# Side-chain changes at a nanobody interface with an SsgA family protein

The surface covered by the nanobody consisted mostly of loops, with exposed leucines lying among charged residues. It belonged to the target, an SsgA family sporulation and cell division regulator from Actinomycetes. All structures and binding effects described here were inferred by computation, not observed in experiments.

Target sequence: MSHEEEFGFAFEERYRPLLAVLGVRPSTCRLTLTDEVLRVRFGPWLVLSPRHNVTGAEPSGPFSPLKAIGVHVSLADGGLTFGSSTTQGVCICFRRSVSGSEPLGLLRHPALTVTVEDPARLIALLTSESRPACP

Starting nanobody: QVQLVESGGGLVQAGDSLRLSCAASGRTSDLIAMGWFRQAPGKERERVASITVETGITDYADSVKGRFTISRDNAKRTLYLQMNTLKPEDTAVYYCAALDGYNRVYWGQGTQVTVSS

Co-folded model of the target and the binder:
Amino acid sequence: MSHEEEFGFAFEERYRPLLAVLGVRPSTCRLTLTDEVLRVRFGPWLVLSPRHNVTGAEPSGPFSPLKAIGVHVSLADGGLTFGSSTTQGVCICFRRSVSGSEPLGLLRHPALTVTVEDPARLIALLTSESRPACP
Amino acid sequence: QVQLVESGGGLVQAGDSLRLSCAASGRTSDLIAMGWFRQAPGKERERVASITVETGITDYADSVKGRFTISRDNAKRTLYLQMNTLKPEDTAVYYCAALDGYNRVYWGQGTQVTVSS
């Protein structure tokens, strides 16, 4: 019998109106982790990955609002950020890159940073069953 | 505006090779990624391969990895898909797609590939 862990996103009040324009609200954002799947919904954006594809998770932040609030792709490494706050996040690393930043899936991301509530619990769950940490 | 035109489809036998081309015209300087999709009868359209325009980073669906190669000729603004060791399950309409820096999506009309056993 599999179990499911859910995480909401942490929202800074000052960015909620901007995020709401994007369809990003607390009710439309959720990270779900089962024995088999990692599912991350951030408004209209969705990242799916097999759980065994996760190689690590590390704390991340604080962030510049211009680089974190909303959906961002790093030019340096292709990392994807789903950001609802600027204080804390979790950088999730993947063996096989994931998609989810645009409708076609043509952009691939080796890491996903998420500003979820309870980042320490997420890290603990992902690192107890994962390979070595992000490079 | 960007226009995409595929060519090179056809009827081949299992084990054969085929090369698809996609000619891009218009404001192609804003493109950041291109790729090939396919849609078999009764199935949803799926991504086959992708390439980033500036860095040339490629990615492939598991079902075609090792058999298909995506490439791009920058001078001719042409995207290619080399399809080797074709199987009947590769039968589909193949579409060229492109993404620009404003997240606008462009599709070609598609070219039919049919692989008989």

Residues are numbered sequentially along each chain, not by an antibody scheme. In the starting model, the binder's Ala33, Phe37 and Ser50 gathered around target Leu106, while its Phe37, Val105 and Trp107 lay against target Leu104. Binder Asp59 and Asp62 formed salt bridges with target Arg108 and Arg96, respectively. Each variant was made from, and compared with, the best design so far, called the incumbent.

## CDR3 and the target's leucine-rich loop

Per the model, Ala98→Tyr with Leu99→Ile probably left recognition of the target intact. In CDR3, Ala98 had grazed target Leu104, but the larger tyrosine found no steady partner. Ile99 kept the contact with target Glu102 and lost that with Leu107. New contacts elsewhere, including binder Thr52 with target Leu107, may have compensated. The starting design remained the incumbent.

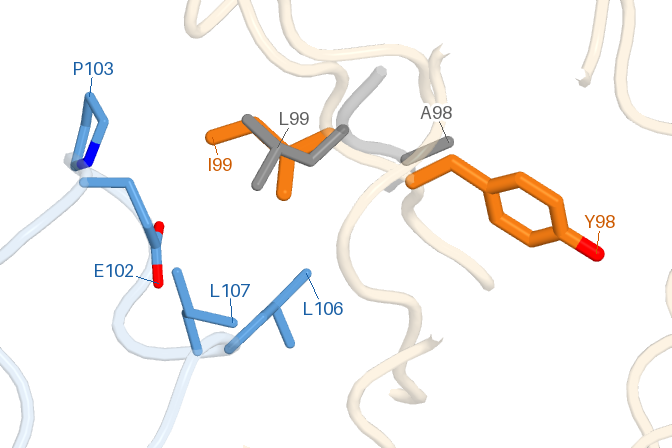
Ala98→Tyr and Leu99→Ile near target Glu102, Leu106 and Leu107, with old side chains in gray, new ones in orange and target residues in blue. Here and below, any dashes link polar atoms that lie close in one sampled model; a bond that most other predictions lack is treated as absent in the text.

Introducing Asn103→Phe and Val105→Leu increased the predicted affinity. Asn103 had only brushed target Ser101 and Glu102, whereas the broad phenylalanine ring rested against both. Leu105 preserved the contact with target Leu104, and in CDR2, Thr55 and Ile57 reached target Asp77 and Pro110. Fuller packing plausibly explained the gain, though neither substitution was tested alone. Both were carried forward in the new incumbent.

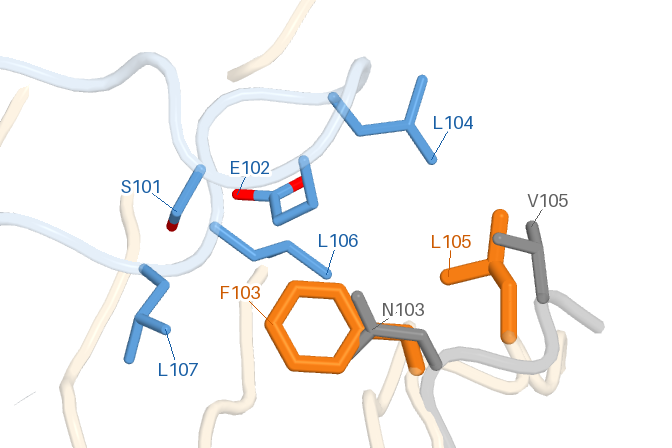
Asn103→Phe and Val105→Leu beside target Ser101, Glu102 and Leu104.

## CDR2 and the residues around target Leu106

The variant carrying Thr52→Asn and Asp59→Gln was predicted to bind far more weakly than the incumbent. In CDR2, Thr52 had lain against target Leu107, and Asp59 had paired with target Arg96 and Arg108. Neutral glutamine cannot form those salt bridges, and asparagine is a more polar neighbor for a leucine. No reliable pose emerged to test either explanation.

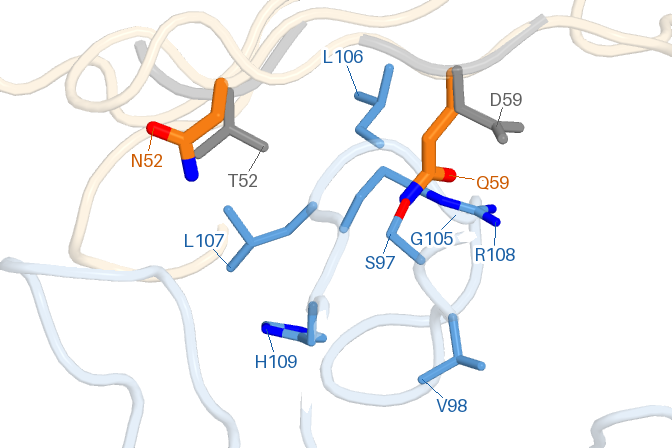
Thr52→Asn and Asp59→Gln laid onto the earlier pose, near target Leu107 and Arg108.

According to the model, Gly35→Asp with Ala97→Ser probably impaired recognition severely. Gly35 in CDR1 and Ala97 at the base of CDR3 had each lightly touched target Leu106. The variant could not be placed with confidence, perhaps because a charge and a hydroxyl were unwelcome so close to a nonpolar side chain.

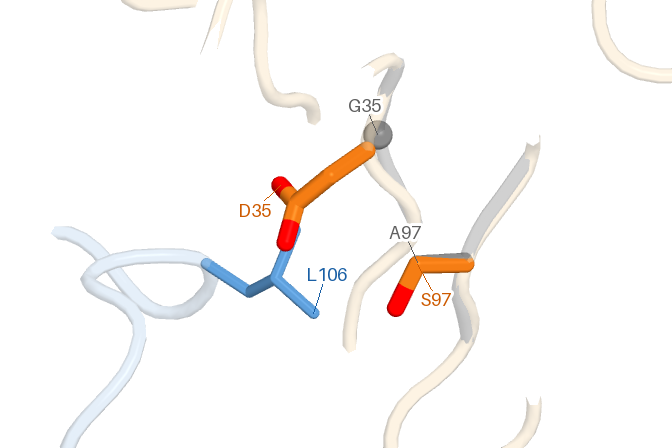
Gly35→Asp and Ala97→Ser laid onto the earlier pose, beside target Leu106.

Introducing Thr52→Val and Phe103→Leu sharply decreased the computed affinity. Valine has threonine's shape without its hydroxyl, and leucine lacks the flat ring that had covered target Ser101 and Glu102. With no dependable pose, the old contacts could not explain why such conservative changes cost so much.

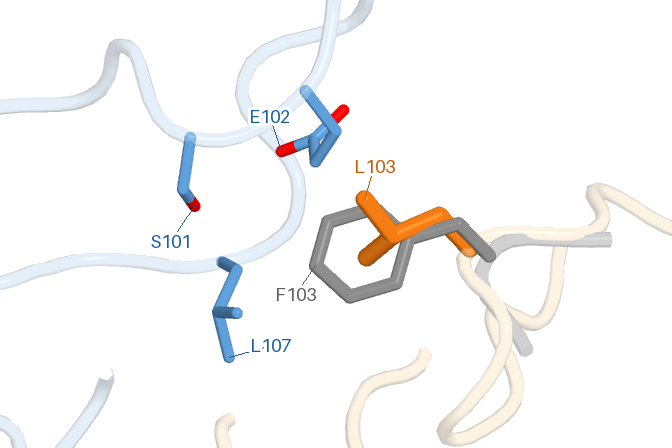
Phe103→Leu laid onto the earlier pose, near target Ser101, Glu102 and Leu107.

A binder with Gly35→Asn and Ala97→Pro was expected to bind much more weakly than the incumbent. Both small residues bordering target Leu106 had been enlarged, and no convincing complex formed. Asparagine may have crowded the leucine, while proline, which lacks a backbone NH, may have disturbed the binder's own strand.

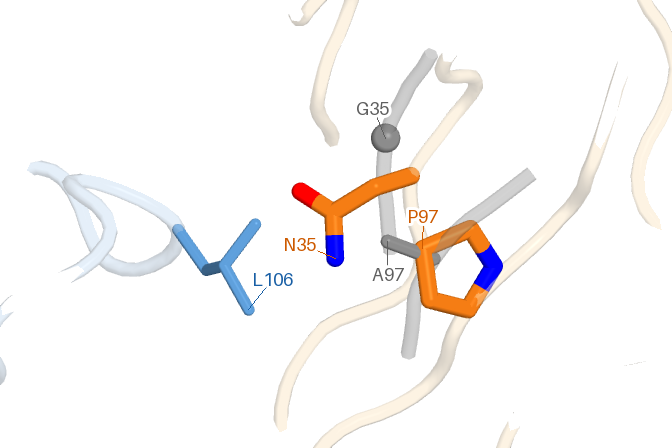
Gly35→Asn and Ala97→Pro next to target Leu106.

In the model, Gly35→Ser with Leu105→Met probably weakened recognition greatly. Methionine could in principle have replaced leucine's nonpolar contact with target Leu104, but the pose became uncertain. Suspicion therefore fell on position 35, where even serine might take up room needed by target Leu106.

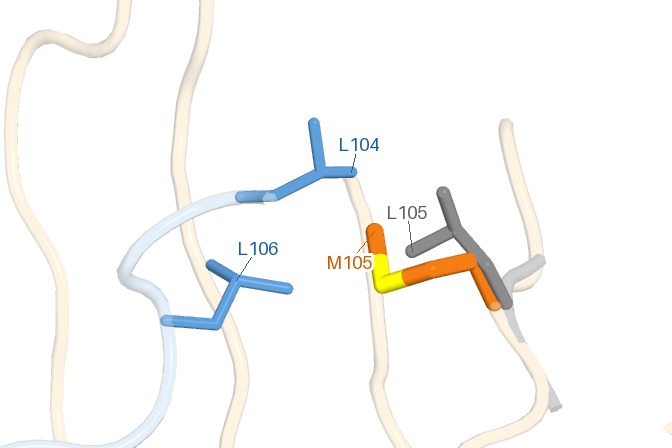
Leu105→Met laid onto the earlier pose, near target Leu104 and Leu106.

## The rim and center of the contact surface

Introducing Thr55→Ala and Leu105→Ala left the predicted affinity about the same. Ala55 gave up threonine's contact with target Asp77 and only skimmed Leu75, while Ala105 still met target Leu104. Binder Ser50 gained a hydrogen bond to the backbone of target Leu106, but binder Ala33 and Ile57 lost target Leu107 and Pro110. Neither original side chain appeared essential, and the incumbent was retained.

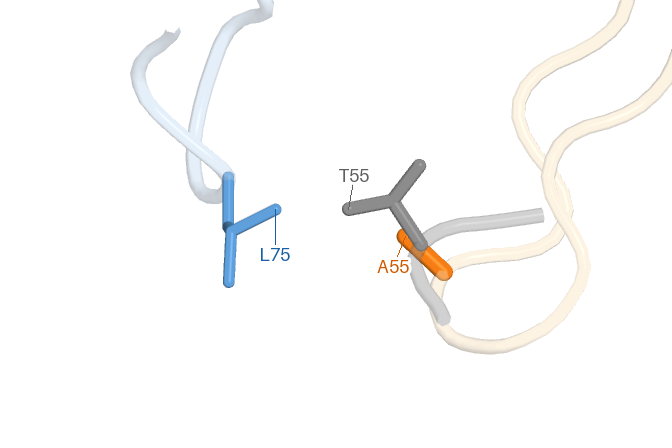
Thr55→Ala near target Leu75, with the old binder laid onto the new pose.

The pairing of Ser50→Pro and Leu99→Lys was modelled as binding far more weakly than the incumbent. Ser50 had abutted target Leu106, and Leu99 had met target Glu102. Lysine might have paired with that glutamate, but no trustworthy pose resulted. Proline may have distorted the CDR2 strand, or the charge may have been poorly placed so near the target's leucines.

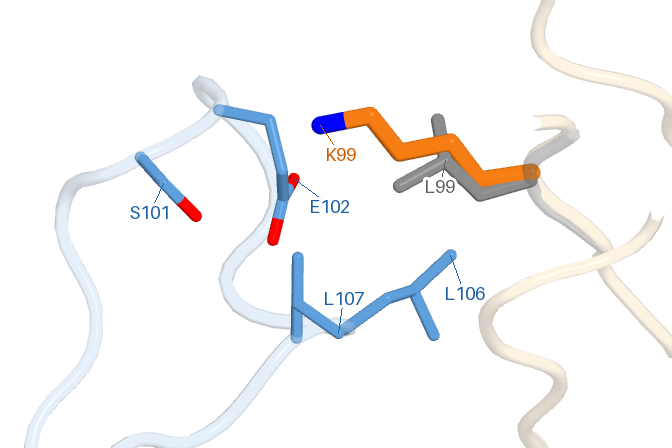
Leu99→Lys laid onto the earlier pose, near target Glu102, Leu106 and Leu107.

Per the model, Ala33→Arg with Gly35→Asn probably did great harm to recognition. Ala33 had fitted against target Leu106 and Leu107, with Gly35 just touching Leu106. A long, charged arginine and a polar amide seemed ill suited to this close, nonpolar setting, although the arrangement was too uncertain to locate a clash.

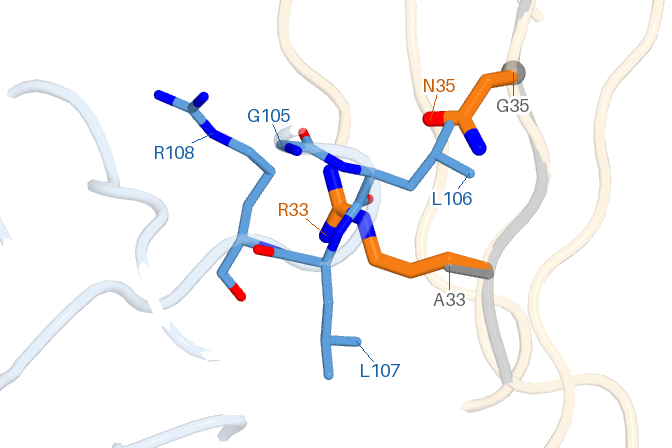
Ala33→Arg and Gly35→Asn laid onto the earlier pose, beside target Leu106 and Leu107.

Introducing Asp59→Glu and Leu105→Pro decreased the predicted affinity. Glu59 kept the salt bridge to target Arg96 and still lay against Arg108, but no longer formed a salt bridge with it. Pro105 retained only a marginal contact with target Leu104. Either loss could have mattered, and the first suggested that the acid's length was important as well as its charge.

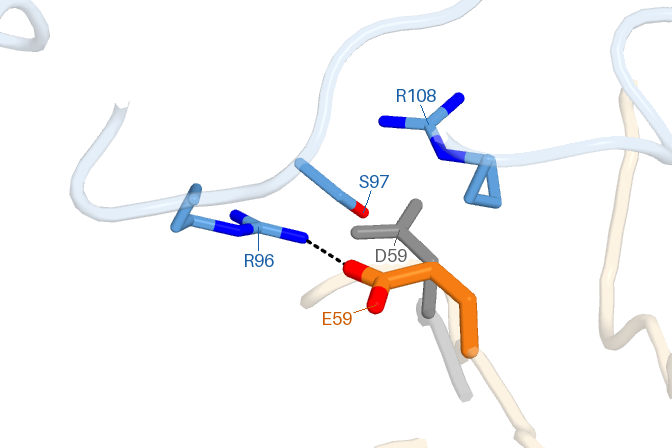
Asp59→Glu near target Arg96 and Arg108.

The variant with Thr52→Ile and Leu99→Ile was computed to bind more weakly than the incumbent. Ile52 still met target Leu107, and Ile99 added target Leu106 to its contact with Glu102. However, binder Thr55 and Ile57 lost target Asp77 and Pro110. Since Leu99→Ile had been tolerated in an earlier pairing, the bulkier residue at 52 was the likelier cause, perhaps by shifting CDR2.

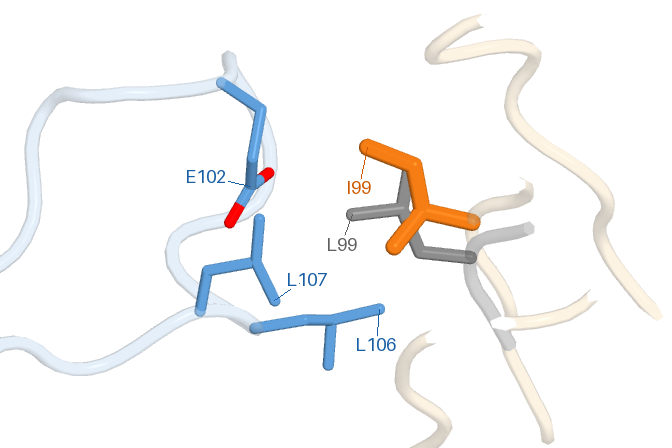
Leu99→Ile among target Glu102, Leu106 and Leu107.

## CDR1 and its partners across the binding face

According to the model, Gly35→Asp with Phe103→Leu probably impaired recognition severely. The pair put a charge near target Leu106 and removed the ring from target Ser101 and Glu102, leaving no credible pose. Each substitution had appeared before in a much weaker variant, so their contributions remained entangled.

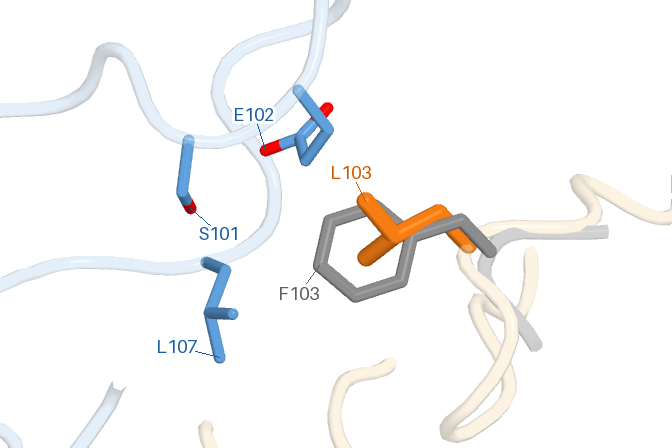
Phe103→Leu laid onto the earlier pose, with target Ser101, Glu102 and Leu107.

Introducing Thr52→Ser and Leu105→Phe greatly decreased the expected affinity. Serine removed a methyl group from beside target Leu107, and phenylalanine placed a rigid ring where leucine had met target Leu104. Lost packing or crowding was conceivable, but the complex was too poorly defined to distinguish them.

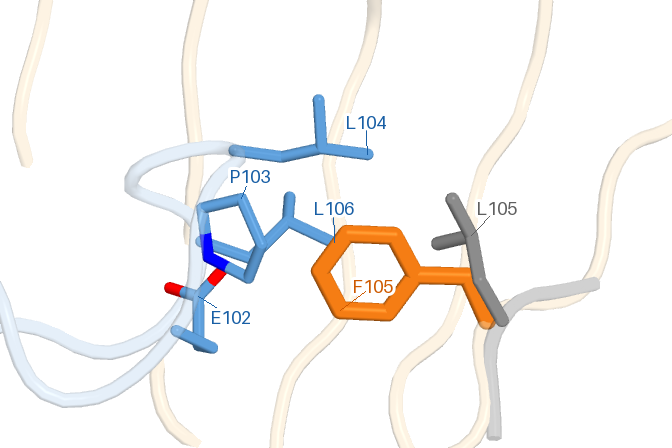
Leu105→Phe laid onto the earlier pose, near target Leu104 and Leu106.

A binder carrying Leu31→Ile and Leu105→Asp was predicted to bind more strongly than the incumbent. Position 31 in CDR1 had no steady target contact before or after, and Asp105 lay against target Leu104 as leucine had. The contacts did not explain the gain, though they suggested, as alanine had, that position 105 needed no large nonpolar group. Both substitutions entered the new incumbent.

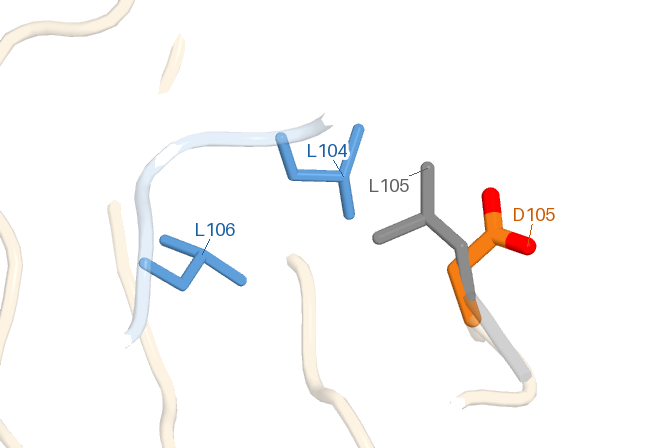
Leu105→Asp beside target Leu104 and Leu106.

In the model, Thr55→Ile with Ala97→Asn probably weakened recognition greatly, and no reliable pose was found. Isoleucine put a purely nonpolar side chain where threonine had met the acidic target Asp77, while asparagine added polar bulk near target Leu106. Position 55 had accepted alanine, but it might still have rejected a larger residue.

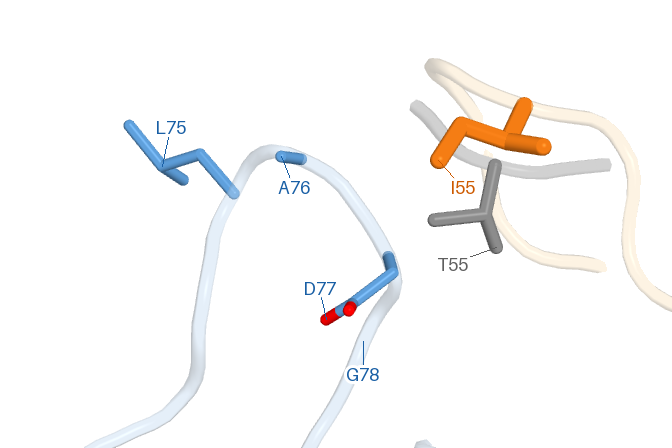
Thr55→Ile laid onto the earlier pose, near target Leu75 and Asp77.

Introducing Gly35→Phe and Thr52→Glu sharply lowered the predicted affinity. In this incumbent, Gly35 grazed target Leu106, and Thr52 only brushed target Leu106, Leu107 and Arg108. Glutamate might have reached the arginine, yet the binder could not be placed confidently. That a nonpolar residue at 35 fared no better than polar ones pointed to size as the likely constraint.

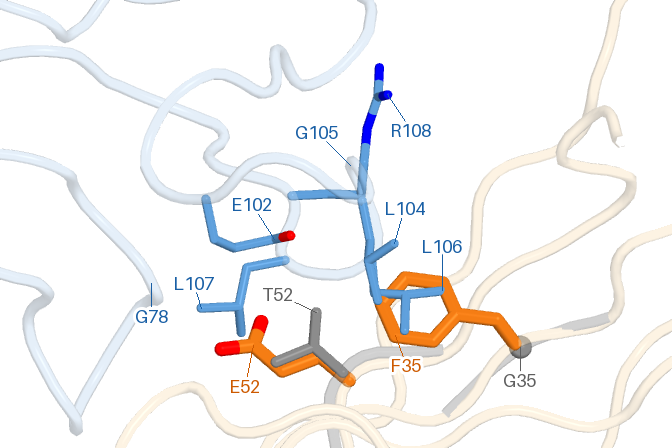
Gly35→Phe and Thr52→Glu laid onto the earlier pose, near target Leu106, Leu107 and Arg108.

## What the target asks of a binder

The best design overall differed from the start by Leu31→Ile, Asn103→Phe and Val105→Asp. It was predicted to bind far better than the starting nanobody, with a moderately confident interface.

Final nanobody: QVQLVESGGGLVQAGDSLRLSCAASGRTSDIIAMGWFRQAPGKERERVASITVETGITDYADSVKGRFTISRDNAKRTLYLQMNTLKPEDTAVYYCAALDGYFRDYWGQGTQVTVSS

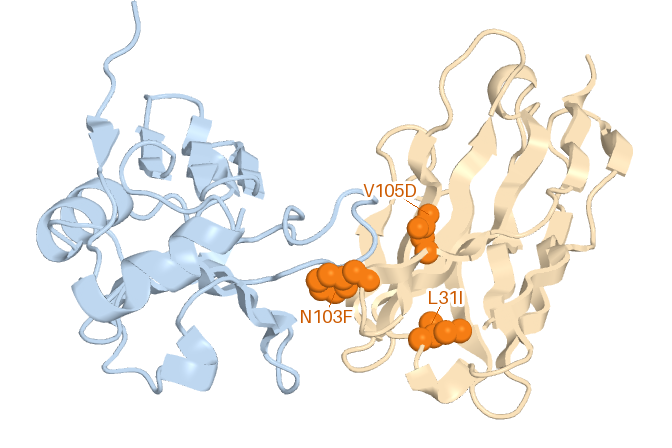
The whole final complex, with the target in pale blue, the binder in pale orange and side chains that differ from the start as orange spheres.

The predictions favored a close fit around the target's three interface leucines. In the final model, binder Phe37, Asp105 and Trp107 met target Leu104, and binder Ala33, Phe37 and Ser50 surrounded target Leu106. The nonpolar binder residues Ile32, Ala33, Leu99 and Phe103 covered target Leu107, the ring now resting there rather than on Ser101 and Glu102. Beside this patch, target Arg96 and Arg108 were best served by a short acid at binder position 59, supported by Asp62 and the backbone of Tyr60 at Arg96. At the rim, binder Glu54, Thr55 and Ile57 reached target Leu75, Asp77 and Pro110.

Because substitutions always came in pairs, the advice for any single binder position is an inference. The predictions favored keeping Gly35, Ala33 and Ala97 small, and retaining Thr52, Asp59 and Phe103, since every variant that replaced one of these fared worse. Position 105 was more permissive, accepting alanine, leucine and aspartate. The changes to avoid were prolines in the binding face and, most consistently, added bulk or charge beside target Leu106.